# A minibinder against a Vibrio transglycosylase SLT domain-containing protein

Target sequence, possibly one domain of the protein: MYQPIIRASSEKWNVDASLIYAVIHVESYFNHTAQSPAYAYGLMQITEDGAAQEVAKRYRGGVSYSIQQIFDPTTNIDIGTAYLSILDTVYLRNIRDRNSRKLLVIAAYNCGLSNLMKYGFDTQSLSHLTFRVSQLTTEQLYVKLTKEFPIKETRNYVARVVEMQSRYLNR

Starting binder, 65 residues: MKKLDEVFKNLTEENVDSAVYQILDMQIFDGISEEEVFKRAKKYLSGGLYELFSKRYYEIKEEFE

Here is the predicted structure of the unmutated complex.
């Protein structure tokens, strides 16, 4: 479902299609009209003042998305995928292990990068985060994010997206 | 199991696909069997909606795995 849109966004932003499928599955169950009490919208549960704002600043000259635009499946997936790319290639670029970086991207997508750093690593510094992560194996980081991270929603989210992505690898 | 009942109680022609994706999630993370799924589908869904659910369940499951 939504395969042409997902493929186009995967290619545009260099994000694995399986990750996009997994995020959509966990976030909205592929319901393009989904809306959360926290004002997250559509397939990838885009927030107006979070992911949409960040993407607009970087790629639209600061021109905001309307809520109607955010609900559009093509726009929703483009924003969410662009945001995954920003987390991966801009903020977390110095996490050299690709699998560890992906786990952090997934966690940050759910709780925000600032909260990931604060509650997972007691820092506001990307360089300190990078140092702390470098001292962990990917397996240790997975346990930290899925079993020890203080925010229950994020613990469950990371575990669910990782498992769900494995189910979409043939896409 | 209460979650599964709620999914079927709220199931419509418009949301059937989303309901299937949610049920697949429950099978993976909550261990709900296909037998349990269809026991509930028979309980809550009438003829045409049951058949639509069954068709979409297997079509999506095939794409999913």
């Amino acid at each position: 479902m939504y395969q042409p849109i997902i493929r186009a966004s995967s290619e545009k932003w260099n994000v694995d299609a399986s990750l996009i499928y997994a995020v959509i599955h966990v976030e909205s169950y592929f319901n393009h009209t989904a809306q959360s009490p926290a004002y997250a919208y559509g397939l990838m549960q885009i927030t107006e003042d979070g992911a949409a704002q960040e993407v607009a600043k970087r790629y639209r000259g600061g021109v905001s998305y309307s809520i109607q635009q955010i609900f559009d499946p093509t726009t929703n997936i483009d924003i969410g995928t662009a945001y995954l790319s920003i987390l991966d290639t801009v903020y977390l670029r110095n996490i050299r292990d690709r699998n560890s970086r992906k786990l952090l991207v997934i966690a940050a997508y759910n709780c925000g990068l600032s909260n990931l750093m604060k509650y997972g690593f007691d820092t506001q510094s990307l360089s300190h985060l990078t140092f702390r992560v470098s001292q962990l194996t990917t397996e240790q980081l997975y346990v930290k994010l899925t079993k020890e991270f203080p925010i229950k929603e994020t613990r469950n989210y990371v575990a669910r997206v990782v498992e769900m992505q494995s189910r979409y690898l043939n896409r | 199991m209460k979650k599964l009942d709620e999914v079927f109680k709220n199931l419509t022609e418009e949301n059937v696909d989303s309901a299937v994706y949610q049920i697949l999630d429950m099978q993976i993370f909550d261990g709900i069997s296909e037998e349990e799924v269809f026991k509930r589908a028979k309980k809550y869904l009438s003829g045409g909606l049951y058949e639509l659910f069954s068709k979409r369940y297997y079509e999506i499951k095939e794409e999913f795995e």

The target site combined helical residues, including His25, Arg160, Glu163, Met164, Arg167 and Tyr168, with loop residues such as Met1, Tyr29, Phe30 and Arg171. The binder met it with helices 2 and 4.

All structures and outcomes here were computed, and none was checked by experiment. Each design was built from the best so far, called the baseline, and compared with it. Replaced residues always belonged to the binder.

## The aromatic residues of helix 2

The first design put tyrosine in place of Ser18, which hydrogen-bonded to the target's Tyr29 backbone, and methionine in place of Tyr21, which lay against target Met1, His25, Tyr29 and Phe30. It scored far below the baseline and had no reliable predicted placement. Crowding at 18 or loss of the ring at 21 may have contributed.

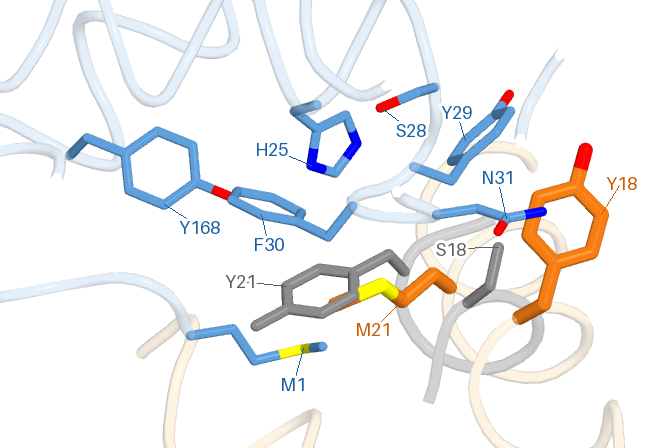
Tyrosine at 18 and methionine at 21 near target His25, Tyr29 and Phe30, with old side chains gray, new ones orange and target residues blue. The close-ups each come from a single predicted structure, whose polar contacts are dashed; some don't hold up in repeat predictions, and the text doesn't count them.

Next came tryptophan in place of Tyr21, in that same cluster, and aspartate in place of Glu65, a loop residue without lasting target contact. The pair scored far below the baseline. Tryptophan kept the aromatic neighbors, but both it and binder Asp17 lost target Met1, suggesting that the larger ring shifted the fit.

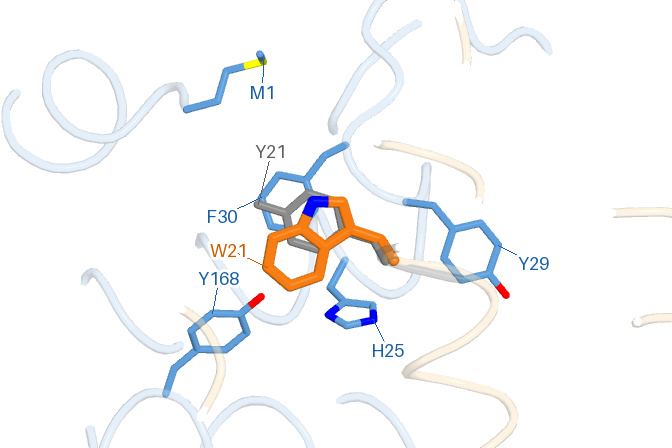
Tryptophan at 21 with target Met1, His25, Tyr29 and Phe30.

Asparagine in place of Tyr21 accompanied glutamine in place of Phe29, whose ring rested on target Arg160, Glu163 and Met164. This design fell far below the baseline, its position uncertain. The amides probably covered less nonpolar surface than the rings had.

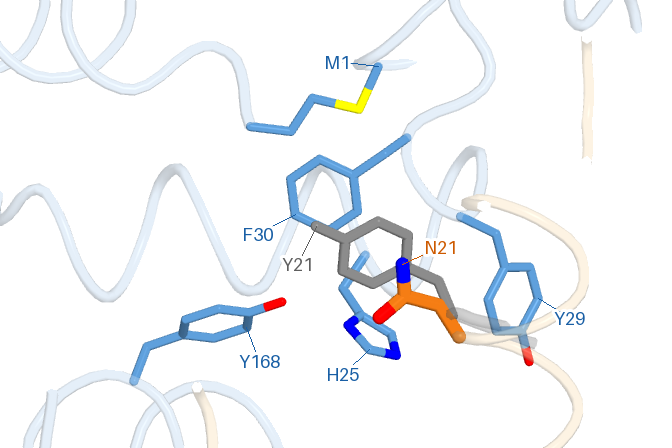
Asparagine at 21 near target His25, Tyr29 and Phe30.

Glutamine in place of Ser18, at the target's Tyr29 backbone, was paired with tryptophan in place of Phe29, over target Met164. The score was far below the baseline, and no dependable arrangement emerged. Either larger side chain might have been hard to accommodate.

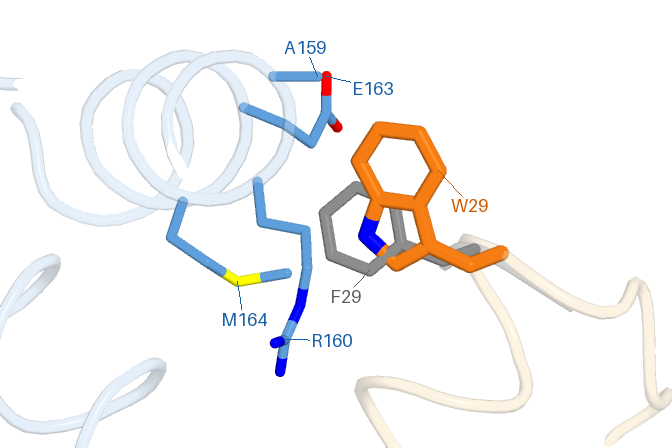
Tryptophan at 29 near target Arg160, Glu163 and Met164.

## The end of helix 4

Another design had glutamine in place of Glu63, which made a backbone hydrogen bond with target Arg171, and leucine in place of Phe64, which touched target His25, Met164, Arg167 and Tyr168. It scored above the baseline, and both replacements were carried forward. Gln63 only grazed the target, while Leu64 kept target Met164 and Tyr168. Target His25 lost its backbone hydrogen bond with binder Tyr21 and gained a hydrogen bond with binder Asp25. The smaller leucine may have left room for that rearrangement, although neither replacement was tested alone.

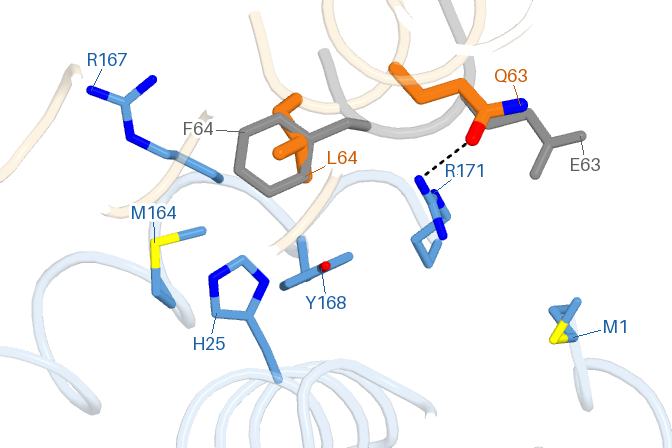
Glutamine at 63 and leucine at 64 near target Met164, Arg167, Tyr168 and Arg171.

## The middle and end of helix 2

Phenylalanine in place of Gln22 came with methionine in place of Asp25. Both old residues touched target Tyr29, and the aspartate also hydrogen-bonded to target His25 and formed a salt bridge with Arg160. Scoring far below the baseline, the design could not be placed with confidence. One plausible cost was the carboxylate, whose charge methionine could not supply.

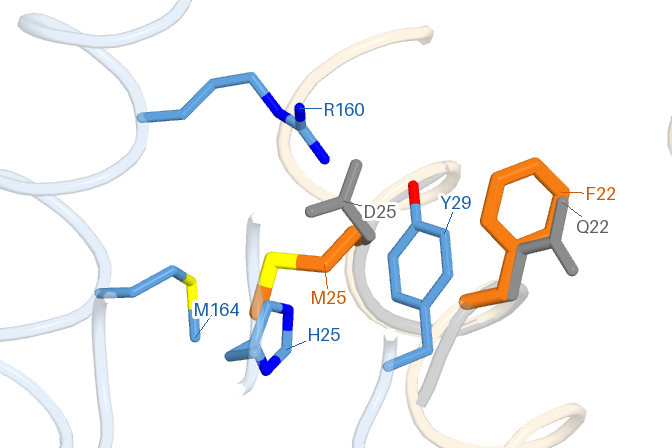
Phenylalanine at 22 and methionine at 25, overlaid on the baseline's pose, with target His25, Tyr29 and Arg160.

Asparagine in place of Gln22 shortened the side chain beside target Tyr29, while aspartate in place of Phe29 changed the one over target Arg160, Glu163 and Met164. Together they scored far below the baseline, leaving the geometry unresolved. Target Glu163 may have repelled the new negative charge.

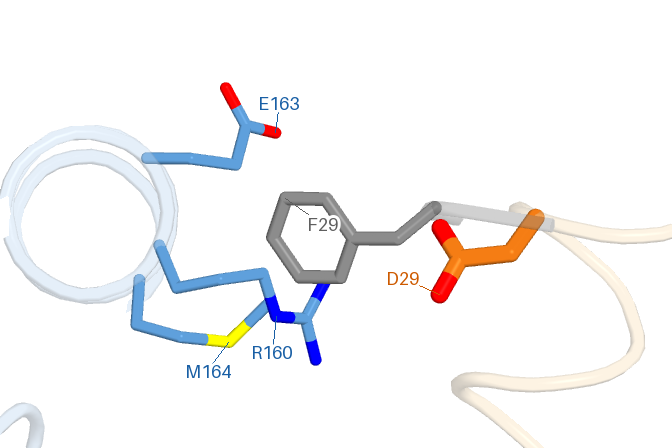
Aspartate at 29 near target Arg160, Glu163 and Met164.

Methionine in place of Tyr21 and tryptophan in place of Phe29 altered the contacts around target Phe30 and Met164, respectively. The result was far below the baseline. Methionine retained the aromatic neighbors, but tryptophan touched target Ala159 instead of Met164, which binder Ile28 also lost. Uncovering that hydrophobic residue was a likely penalty.

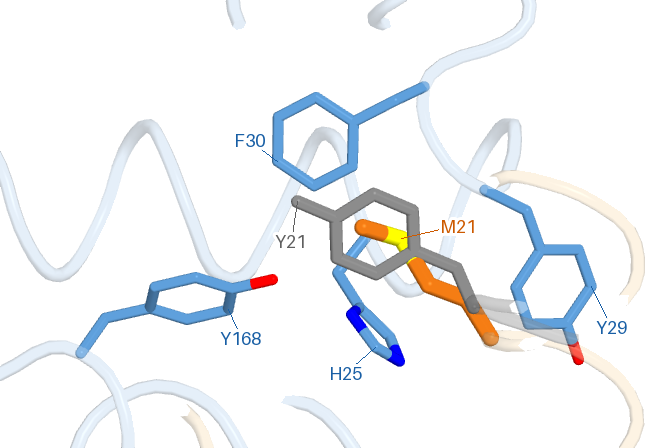
Methionine at 21 with target His25, Tyr29 and Phe30.

Leucine went in place of both Ile28, which leaned on target Met164 and Arg167, and Phe29, which shared the Met164 contact. The design scored far below the baseline and yielded no trustworthy complex. Since both positions stayed hydrophobic, shape apparently mattered too.

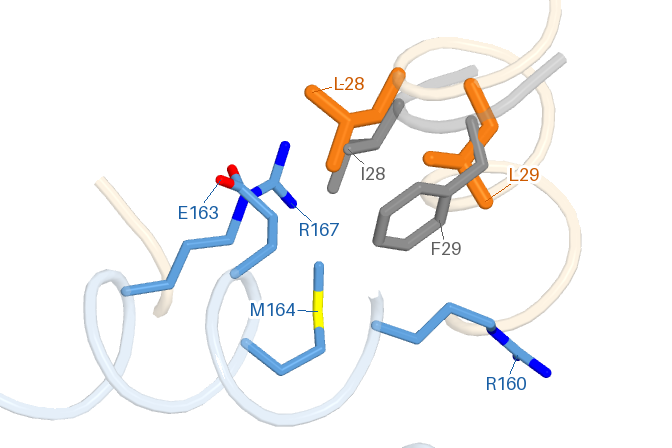
Leucines at 28 and 29 near target Arg160, Glu163, Met164 and Arg167.

## The patch shared by both helices

Lysine in place of Ile28, over target Met164 and Arg167, was combined with glutamate in place of Gln63, which brushed target Arg167 and Arg171. This scored far below the baseline. Lysine formed a salt bridge with target Glu163 but sat near the positive Arg167, and neither it nor binder Leu64 reached Met164. Glu63 remained peripheral. Repulsion and lost packing probably outweighed the new bridge.

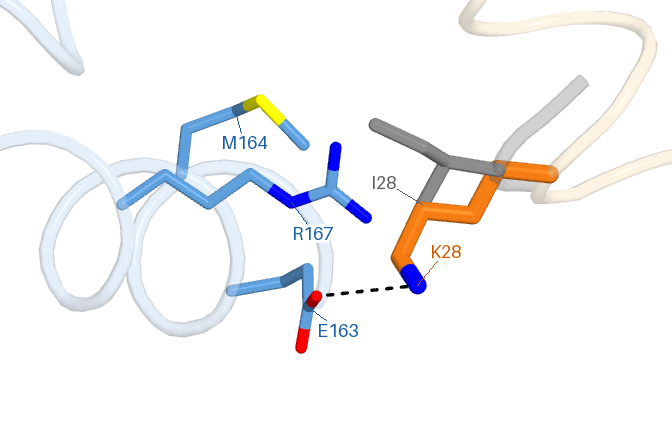
Lysine at 28 with target Glu163, Met164 and Arg167.

Tyrosine was then put in place of both Phe29, on target Arg160, Glu163 and Met164, and the lightly engaged Gln63. The score dropped far below the baseline. Binder Tyr63 hydrogen-bonded to target Arg171, and binder Asp25 to target Tyr29. However, the new ring at 29 kept only target Met164, which binder Ile28 and Leu64 both lost. Added hydrogen bonds seemingly could not repay the disrupted packing.

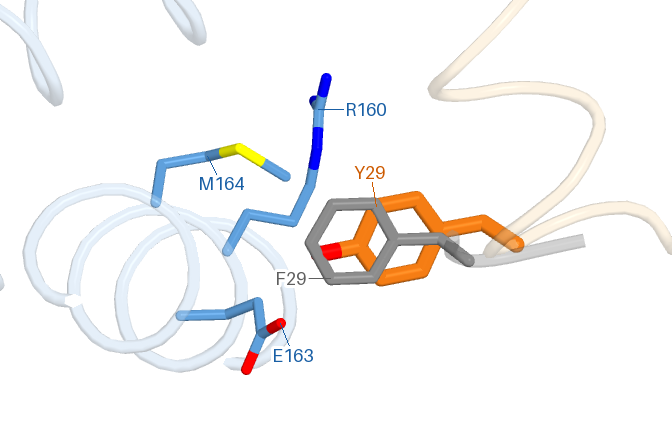
Tyrosine at binder position 29 with target Arg160, Glu163 and Met164.

## Around the target's His25 and Tyr29

Valine in place of Asp17, which skimmed target Met1, joined phenylalanine in place of Tyr21, against target His25, Tyr29 and Phe30. The combination scored far below the baseline. Valine settled against Met1 and phenylalanine kept tyrosine's partners, so the contacts did not explain the loss.

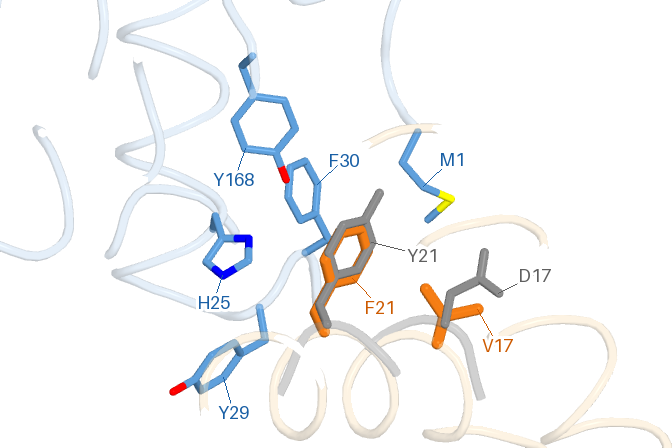
Valine at 17 and phenylalanine at 21 with target Met1, His25, Tyr29 and Phe30.

Tyrosine in place of Gln22, beside target Tyr29, came with phenylalanine in place of Leu64, on target Met164 and Tyr168. The design landed far below the baseline, without a convincing placement. Extra bulk at either position may have interfered.

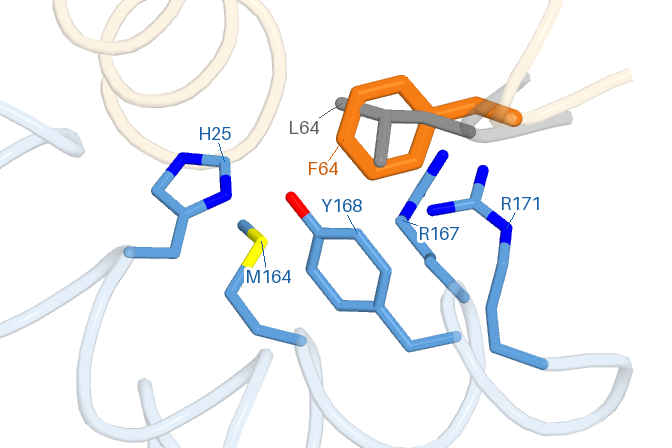
Phenylalanine at 64 near target His25, Met164 and Tyr168.

Threonine in place of Tyr21, against target His25, Tyr29 and Phe30, was tried with glutamate in place of Gln63, which grazed target Arg167 and Arg171. This design scored above the baseline, and both replacements were kept. Threonine held the same neighbors, and glutamate stayed marginal. Binder Ser18 now reached target Asn31, while binder Asp25 added packing against target His25 and a hydrogen bond to Tyr29. Compact, branched threonine may have let helix 2 sit closer, though glutamate's charge near the arginines could also have helped.

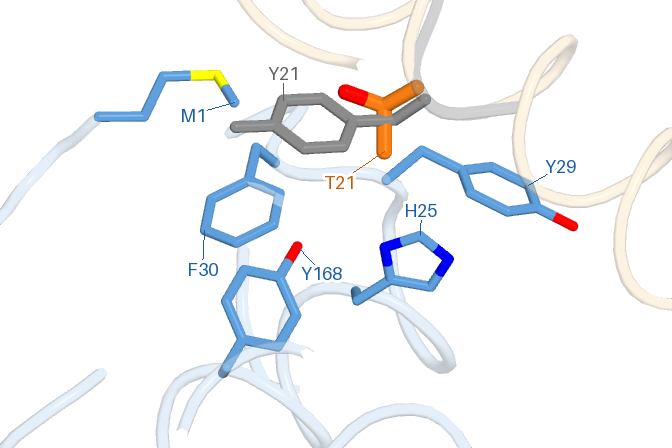
Threonine at 21 with target His25, Tyr29 and Phe30.

Serine in place of Asp25, the polar partner of target His25, Tyr29 and Arg160, accompanied phenylalanine in place of Leu64, on target Met164 and Tyr168. They scored far below the new baseline, and the predicted arrangement was unreliable. Short, neutral serine probably could not sustain the polar network, and the larger ring may have added strain.

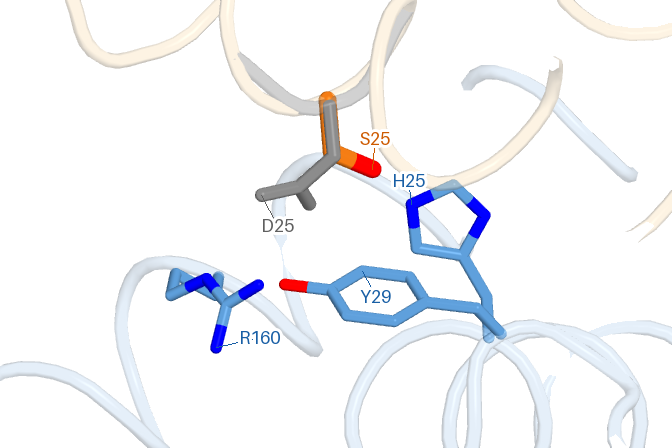
Serine at 25, overlaid on the baseline's pose, with target His25, Tyr29 and Arg160.

Tyrosine in place of Thr21, in the target's aromatic cluster, was paired with leucine in place of Ile28, on target Met164 and Arg167. The score fell far below the baseline. Tyrosine kept threonine's partners, but binder Ser18 lost target Asn31, and neither Leu28 nor Phe29 of the binder touched target Met164. Helix 2 may have been seated less snugly.

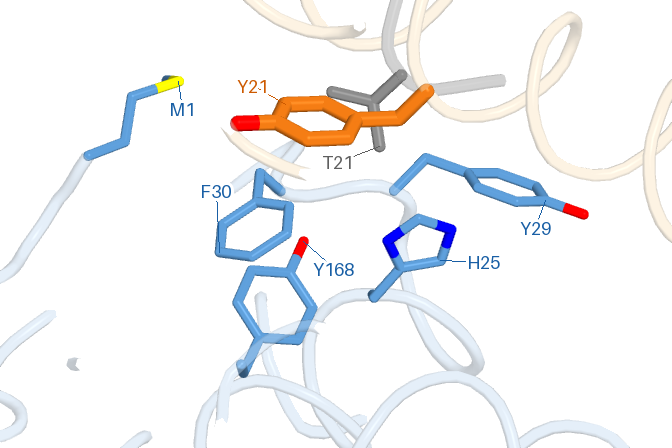
Tyrosine at 21 with target His25, Tyr29 and Phe30.

## The whole interface

The best design overall: MKKLDEVFKNLTEENVDSAVTQILDMQIFDGISEEEVFKRAKKYLSGGLYELFSKRYYEIKEELE

It differed from the start only by threonine in place of Tyr21 and leucine in place of Phe64, since position 63 had returned to glutamate. It scored far above the starting design, with a confidently predicted interface.

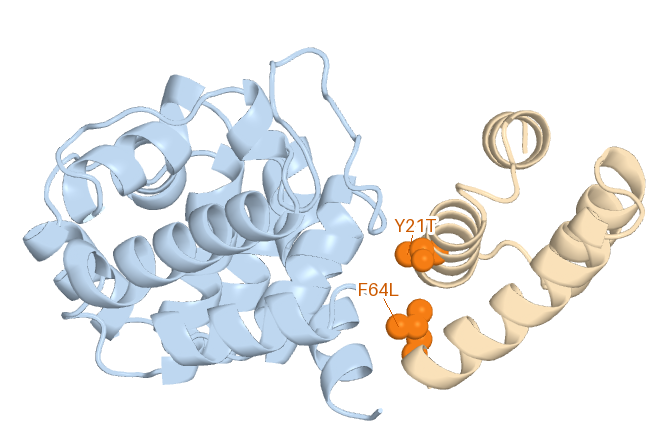
The final complex, with the target pale blue, the binder pale orange and the side chains that differed from the start as orange spheres.

The predictions favored a polar center flanked by closely fitted packing. Binder Asp25 supplied a carboxylate for target His25, Tyr29 and Arg160. On one side, the binder's small Ser18, compact Thr21 and polar Gln22 fitted around the target's Tyr29 loop, with Asp17 against target Met1. On the other, the binder's branched Ile28, aromatic Phe29 and aliphatic Leu64 surrounded target Met164.

Because replacements came in pairs, these individual preferences remained inferences. Within that limit, the predictions favored avoiding extra bulk at 18, 21, 22 and 64, neutral residues at 25, charges at 28 or 29, and even conservative changes that uncovered the target's Met164.